# Side-chain replacements in a minibinder against the RCK C-terminal domain of ASA_0825

An exposed stretch of β-strands poses a mixed chemical problem, because nonpolar side chains lie beside polar groups that give up water when a partner covers them. The site examined here was such a surface, bordered by charged loops, on the RCK C-terminal domain of the putative transport protein ASA_0825 from Aeromonas salmonicida. All structures and binding effects were predicted by computer, and none was measured.

Target sequence: DLFEQHAGKTKESLQTINIAVRNPNMHGLMLCEIPSLDESDVICSRLKRGEELMVPRSDSRIELGDLLHLVGERHALHKVLLVLGE

Starting minibinder, 75 residues: KSKITVKDWAEGLIDWKPKNIKLIEAYFEDALEDVADLDEDEFEEWIEGMRKILKKNSPEFAEAFEKFLEERKKQ

A model of the two together, with the target as the first chain:
Amino acid sequence: DLFEQHAGKTKESLQTINIAVRNPNMHGLMLCEIPSLDESDVICSRLKRGEELMVPRSDSRIELGDLLHLVGERHALHKVLLVLGE
Amino acid sequence: KSKITVKDWAEGLIDWKPKNIKLIEAYFEDALEDVADLDEDEFEEWIEGMRKILKKNSPEFAEAFEKFLEERKKQ
Repeated sequence: DLFEQHAGKTKESLQTINIAVRNPNMHGLMLCEIPSLDESDVICSRLKRGEELMVPRSDSRIELGDLLHLVGERHALHKVLLVLGE
Repeated sequence: KSKITVKDWAEGLIDWKPKNIKLIEAYFEDALEDVADLDEDEFEEWIEGMRKILKKNSPEFAEAFEKFLEERKKQ
């Protein structure tokens, strides 16, 4: 994952990760319905479903097996990871 | 070769409405990374498409995009 570090910044860097939707209870939910996403400074910039790559909307529905490309702070991403079943 | 259009990228940002400037910049970076294989003419069309959509829908995101582009030129 990417760290952008400068001694003068000292802050947590935004990170990107790819998280697979493995929790069956998340199948069919809209992205805006995922608890950690609507509470956090996290954005889903891409969604891969099989061979298709797309930019989702907040009301895009996810399916088991989708790969979500998320950008956000480390702790926020960790919460989303726990929810999605990684 | 990406099938995601500039319209897709712009509308996603407008819909998601992130407030954190660093998230907005990261989103633009992801979009530019996705179109890194465009030639110069295609890239300019992509940039202009983004400007057009953002100006119409969100002056704030349009301004953020211009500042993002200016910072990249300095790099």

The binder approached the site with its first two helices and the loop between them. Every replacement was made in the binder, and each mutant was built from and compared with the reference, meaning the best design up to that point.

## Aspartate in place of Leu23

Modelled with the target, the mutant with aspartate in place of Leu23 was seemingly a far weaker binder. The leucine, in helix 2, had rested against target Leu14, Asp41, Ile43 and Val71, whereas the mutant could not be placed reliably. A carboxylate probably suited neither this largely nonpolar patch nor the acidic residue at its edge.

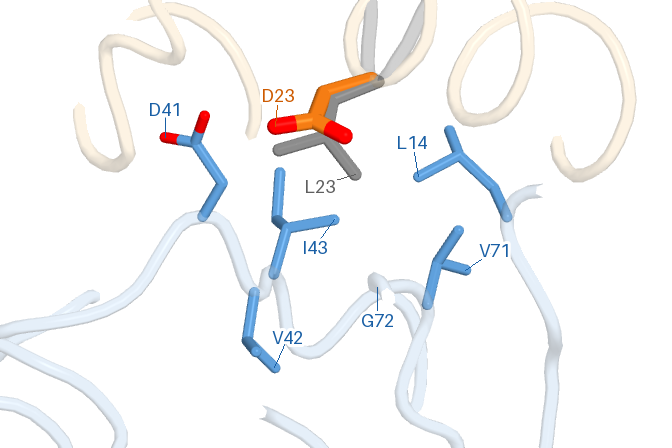
Aspartate in place of binder Leu23, laid onto the reference's pose near target Leu14, Asp41, Ile43 and Val71, with the old side chain gray, the new one orange and target residues blue. These views use one predicted model apiece and draw its polar contacts as dashes; a bond that most other predictions lack is treated as absent in the text.

## Alanine in place of Leu23 and leucine in place of Tyr27

The predicted outcome of alanine at 23 with leucine at 27 was a large loss of engagement. Both original residues had touched target Ile43, and the tyrosine also met target Ser45. No dependable binding geometry emerged. Shrinking both may have left the strand poorly covered, although their separate effects were unresolved.

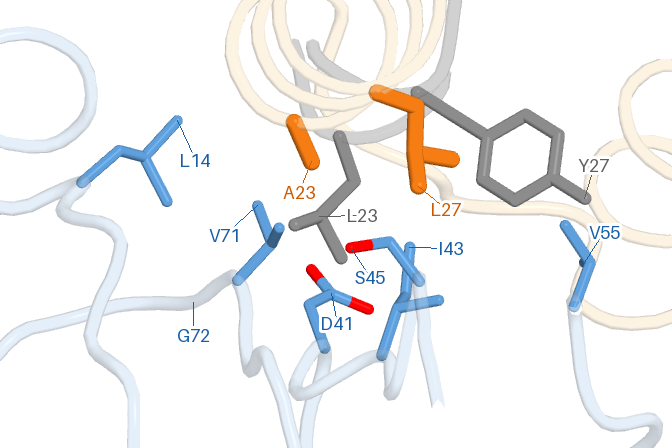
Alanine and leucine in place of binder Leu23 and Tyr27, with target Leu14, Ile43, Ser45 and Val71.

## Lysine in place of Leu23

Lysine at 23 gave a predicted regression from the reference. It formed a salt bridge with target Asp41 and hydrogen-bonded to that residue's backbone, but abandoned target Ile43 and Val71. Binder Asp30 also lost its backbone hydrogen bond to target Arg46. The ion pair apparently did not repay the lost nonpolar contact.

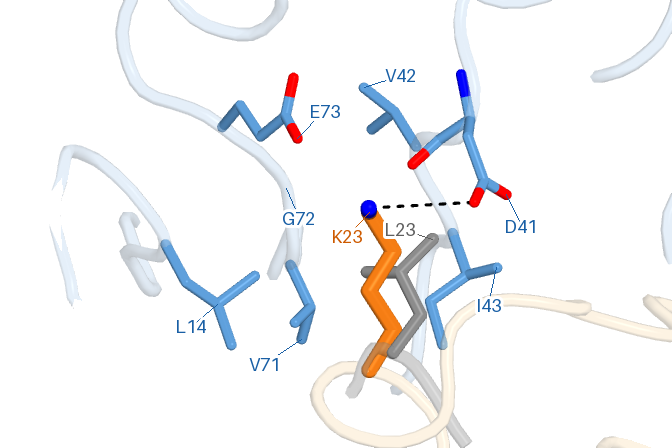
Lysine in place of binder Leu23, with target Leu14, Asp41, Ile43 and Val71.

## Glutamine in place of Trp16

The glutamine mutant appeared in the model to be a far stronger binder and became the reference. The tryptophan, in helix 1, had touched target Leu31, Leu37, Val42, Ile43 and Cys44 and hydrogen-bonded to the Val42 backbone. Glutamine stayed against Leu31, Ile43 and Cys44 while bonding to the backbone of target Cys44 and Pro56. Its amide, both a donor and an acceptor, probably satisfied the exposed main chain better than the bulky indole had.

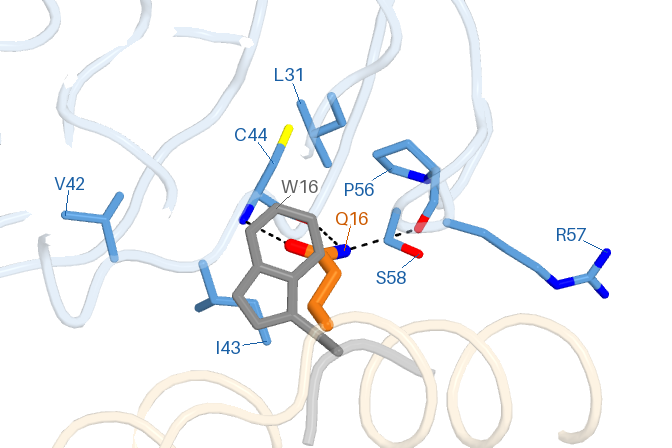
Glutamine in place of binder Trp16, with target Leu31, Val42, Ile43, Cys44 and Pro56.

## Alanine in place of Gly12

For computed engagement, the outcome of alanine at 12 was a large loss. The glycine, in helix 1, had only grazed target Val55 and Pro56, and alanine pressed against Val55. A methyl group may have been awkward there, but the contacts did not explain so large a penalty.

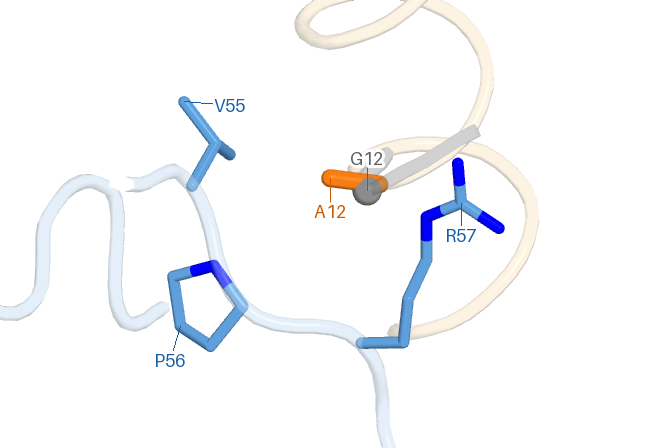
Alanine in place of binder Gly12, with target Val55, Pro56 and Arg57.

## Proline in place of Asp15 and asparagine in place of Lys19

Together, proline at 15 and asparagine at 19 produced a large predicted regression. The aspartate, in helix 1, had hydrogen-bonded to the side chain and backbone of target Ser58; proline merely touched that residue. In the loop, position 19 moved its backbone bond from target Asp41 to Ser40. Binder Gln16 lost target Leu31 and its bond to Pro56. Proline, which lacks a backbone NH, may have disturbed this polar network, but it was not tested alone.

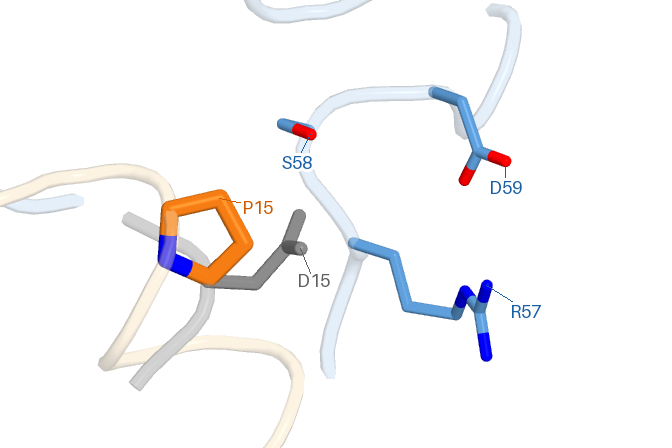
Proline in place of binder Asp15, with target Arg57, Ser58 and Asp59.

## Aspartate in place of Asn20

The mutant with aspartate at 20, modelled in the complex, seemed to bind about as well as the reference and was not retained. This loop residue kept its backbone hydrogen bond to target Asp41, an interaction that needs no particular side chain. The new charge lay near target Asp41 and Glu73 without evident cost.

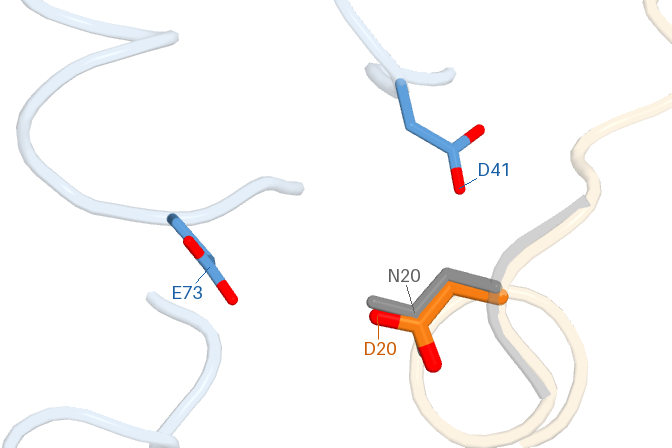
Aspartate in place of binder Asn20, with target Asp41 and Glu73.

## Asparagine in place of Ile4 and glutamate in place of Asp15

The outcome of asparagine at 4 with glutamate at 15 was a loss of predicted engagement. The isoleucine, in a loop, had lain along target Leu53, Met54 and Val55. Asparagine gave up Leu53 and bonded to the Val55 backbone. Glutamate kept the bonds to target Ser58 and added a salt bridge with Arg57, while binder Gln16 lost target Leu31. Reduced nonpolar contact may have outweighed the polar gains, though neither replacement was isolated.

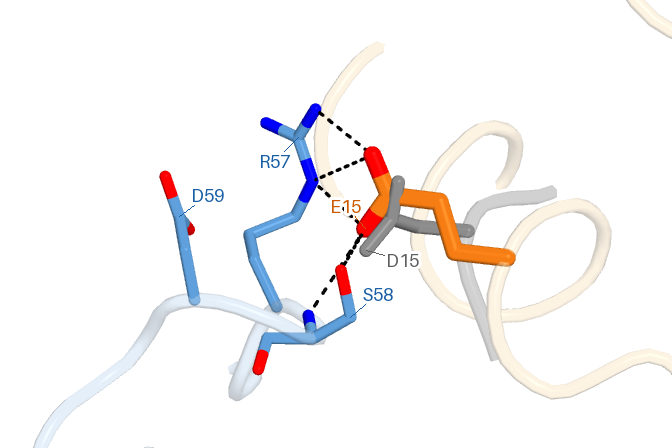
Glutamate in place of binder Asp15, with target Arg57, Ser58 and Asp59.

## Serine in place of Asp30

Serine at 30 was computed to be a step back from the reference. The aspartate, in helix 2, had touched and hydrogen-bonded to target Ser45. Serine kept only the backbone bond to target Arg46, and binder Glu11 lost close contact with target Arg57. A short, neutral side chain probably served this polar, basic area less well than a carboxylate.

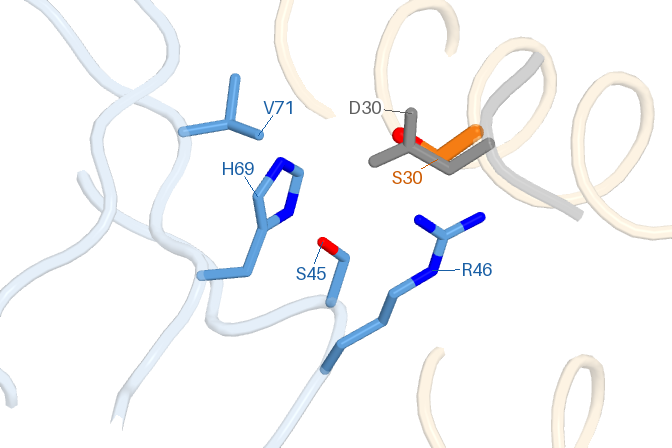
Serine in place of binder Asp30, with target Ser45, Arg46 and His69.

## Valine in place of Leu23 and glycine in place of Ala26

With valine at 23 and glycine at 26, the modelled mutant was seemingly a stronger binder, and both replacements entered the reference. Valine touched fewer target residues than leucine but held Ile43 and Val71. Position 26 made only glancing contact before and after. Binder Asn20 gained a hydrogen bond to target Glu73, while binder Asp30 lost its backbone bond to target Arg46. Smaller residues may have let helix 2 settle more comfortably, but the credit could not be divided.

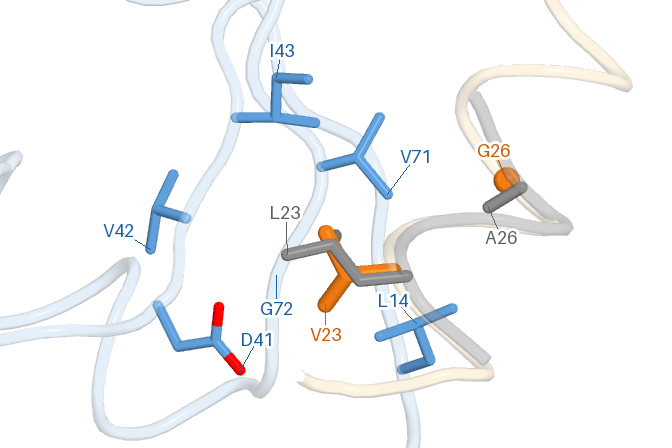
Valine and glycine in place of binder Leu23 and Ala26, with target Leu14, Asp41, Ile43 and Val71.

## Phenylalanine in place of Asp8

For predicted engagement, phenylalanine at 8 amounted to a loss. Like the aspartate, the ring only brushed target Val55 from helix 1, so its nonpolar bulk found little to cover. Binder Asp30 regained its backbone bond to target Arg46 but lost its salt bridge with that residue, which may have contributed.

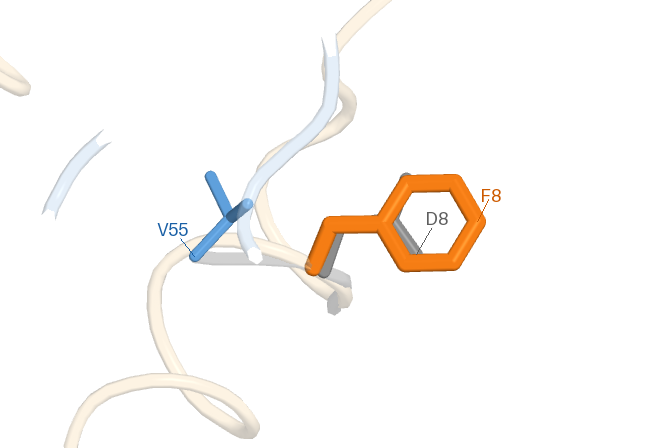
Phenylalanine in place of binder Asp8, with target Val55.

## Serine in place of Asp15

Serine at 15 was a predicted improvement on the reference and was carried forward. It preserved the hydrogen bonds to the side chain and backbone of target Ser58 and the contact with Arg57, without holding a negative charge near target Asp59. Binder Asn20 also gained a bond to target Asp41. Relief of repulsion with the hydrogen bonds intact plausibly explained the gain.

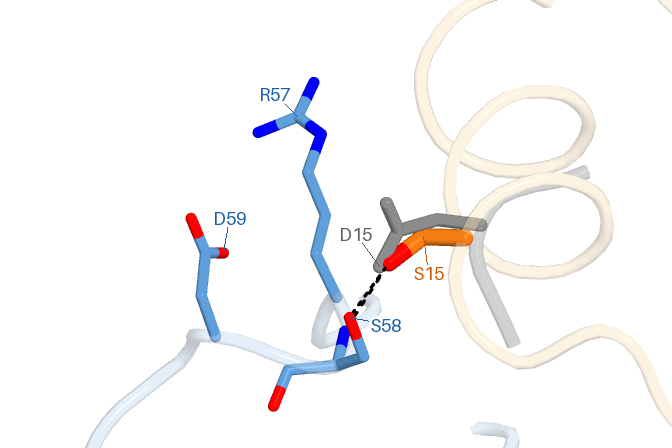
Serine in place of binder Asp15, with target Arg57, Ser58 and Asp59.

## Serine in place of Asp39

In the modelled complex, the mutant with serine at 39 seemed little different as a binder, and the reference stood. Neither residue at this loop position made persistent contact with the target, consistent with the negligible effect.

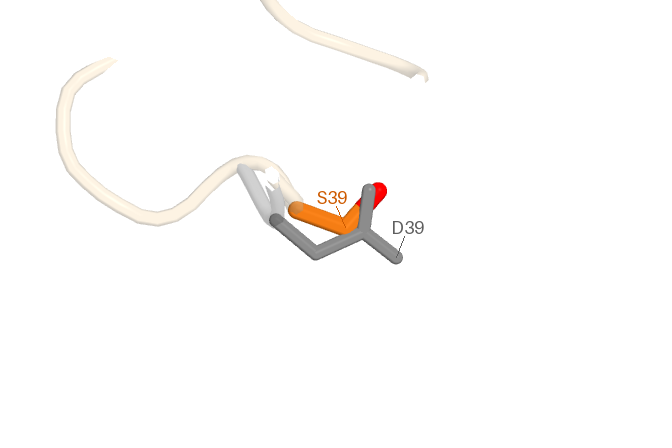
Serine in place of binder Asp39, with no target residue near enough to be drawn.

## Asparagine in place of Asp8 and lysine in place of Leu13

The computed outcome of asparagine at 8 with lysine at 13 was a large loss of engagement. The original helix 1 residues had only skimmed target Val55 and Ile43, respectively, yet the mutant had no trustworthy placement. Such light contacts did not explain the result. The leucine may have supported the binder's own fold, but that remained conjecture.

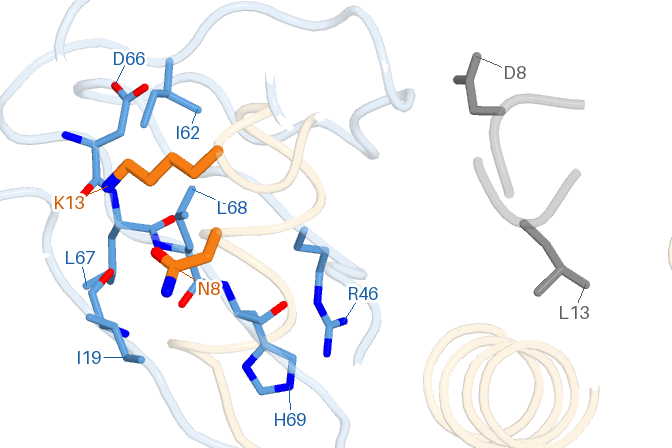
Asparagine and lysine in place of binder Asp8 and Leu13, laid onto the reference's pose, with target Arg46, Asp66, Leu67 and His69.

## Arginine in place of Lys19

Arginine at 19 left predicted binding essentially level with the reference and was not adopted. Contact with target Ser40 gave way to a backbone bond to target Asp41. Binder Asn20 traded its bonds to those residues for one from its own backbone to Asp41, and binder Val23 lost touch with Asp41. The loop apparently had several comparable arrangements.

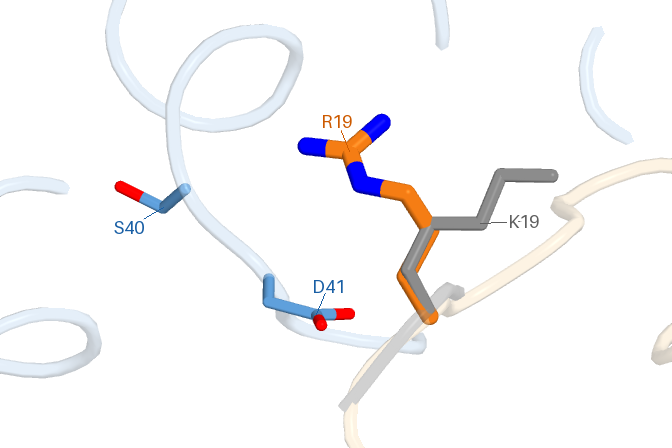
Arginine in place of binder Lys19, with target Ser40 and Asp41.

## Phenylalanine in place of Leu13 and proline in place of Asp34

The mutant with phenylalanine at 13 and proline at 34 was, as modelled, seemingly a weaker binder. The ring reached target Ile43 as marginally as leucine had, proline lost the aspartate's faint contact with target Arg46, and binder Asn20 lost its main-chain bond with target Ser40. Proline may have strained helix 2, although the pairing left the cause open.

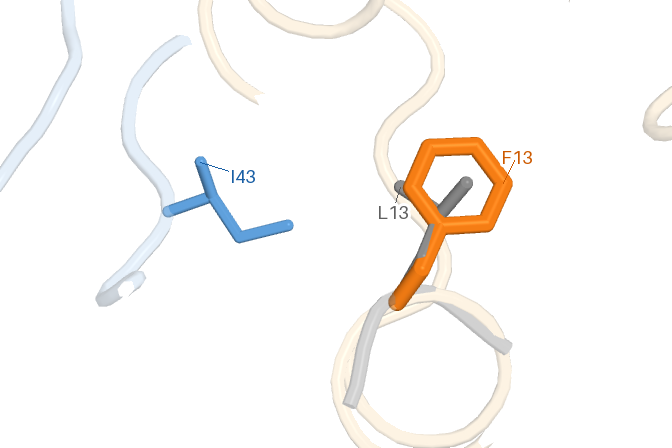
Phenylalanine in place of binder Leu13, with target Ile43.

## Asparagine in place of Gly12 and glutamate in place of Asp30

Asparagine at 12 with glutamate at 30 brought no appreciable change in predicted engagement, and neither was kept. Asparagine bonded to the backbone of target Cys44 and leaned on Val55 and Pro56, so position 12 could accommodate a side chain in this context. Glutamate kept the salt bridge with target Arg46 and the bond to His69, and reached Val71 but left Ser45. Binder Asp34 gained a salt bridge with target Arg46, while binder Ile4, Trp9 and Ser15 lost target Leu53, Ser45 and Arg57, respectively. Gains and losses may have cancelled.

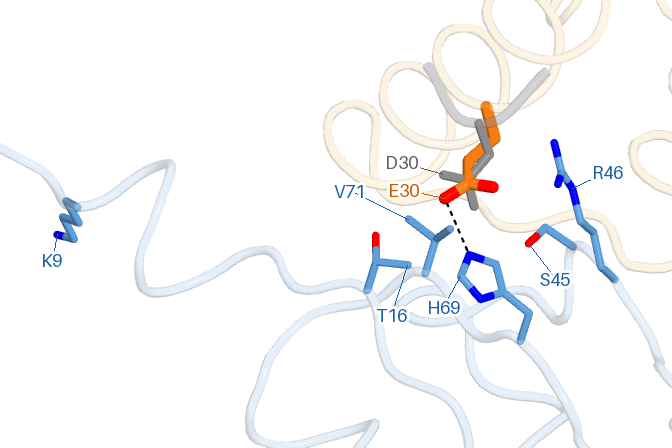
Glutamate in place of binder Asp30, with target Ser45, Arg46, His69 and Val71.

## The best design and the preferences of the site

The best design carried glutamine in place of Trp16, valine in place of Leu23, glycine in place of Ala26 and serine in place of Asp15. Its interface was modelled confidently, and its predicted binding was far better than that of the starting design.

Final sequence: KSKITVKDWAEGLISQKPKNIKVIEGYFEDALEDVADLDEDEFEEWIEGMRKILKKNSPEFAEAFEKFLEERKKQ

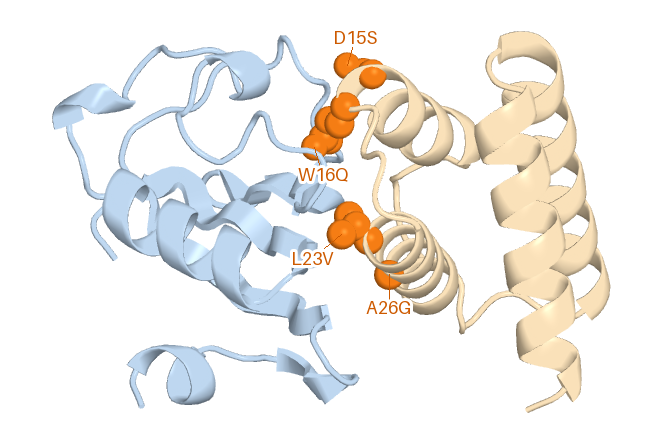
The whole final complex, with the target pale blue, the binder pale orange and side chains that differ from the start as orange spheres.

The predictions favored nonpolar cover for the target's strands. Binder Pro18, Val23 and Tyr27 gathered around target Ile43, while binder Ile4 and Trp9 flanked target Val55. Position 23 fared best with a compact hydrophobic residue, tested alongside Gly26. The roles of the other residues in this group rested on contacts or paired replacements.

At the polar positions, the predictions favored an amide at binder 16 for the backbone of target Cys44 and Pro56, a small neutral hydrogen-bonding residue at 15 for target Ser58, and a carboxylate at 30 near target Ser45, Arg46 and His69. Binder Glu11 paired with target Arg57, and loop positions 19 and 20 tolerated conservative changes.

The predictions disfavored either charge at binder position 23, tryptophan at 16, alanine at 12, phenylalanine at 8 and serine at 30. Paired replacements that put proline into a helix or altered Leu13 also fared poorly. Overall, the models favored matching the target's exposed polar groups while keeping its nonpolar patches covered, and an added salt bridge or larger side chain did not by itself ensure a gain.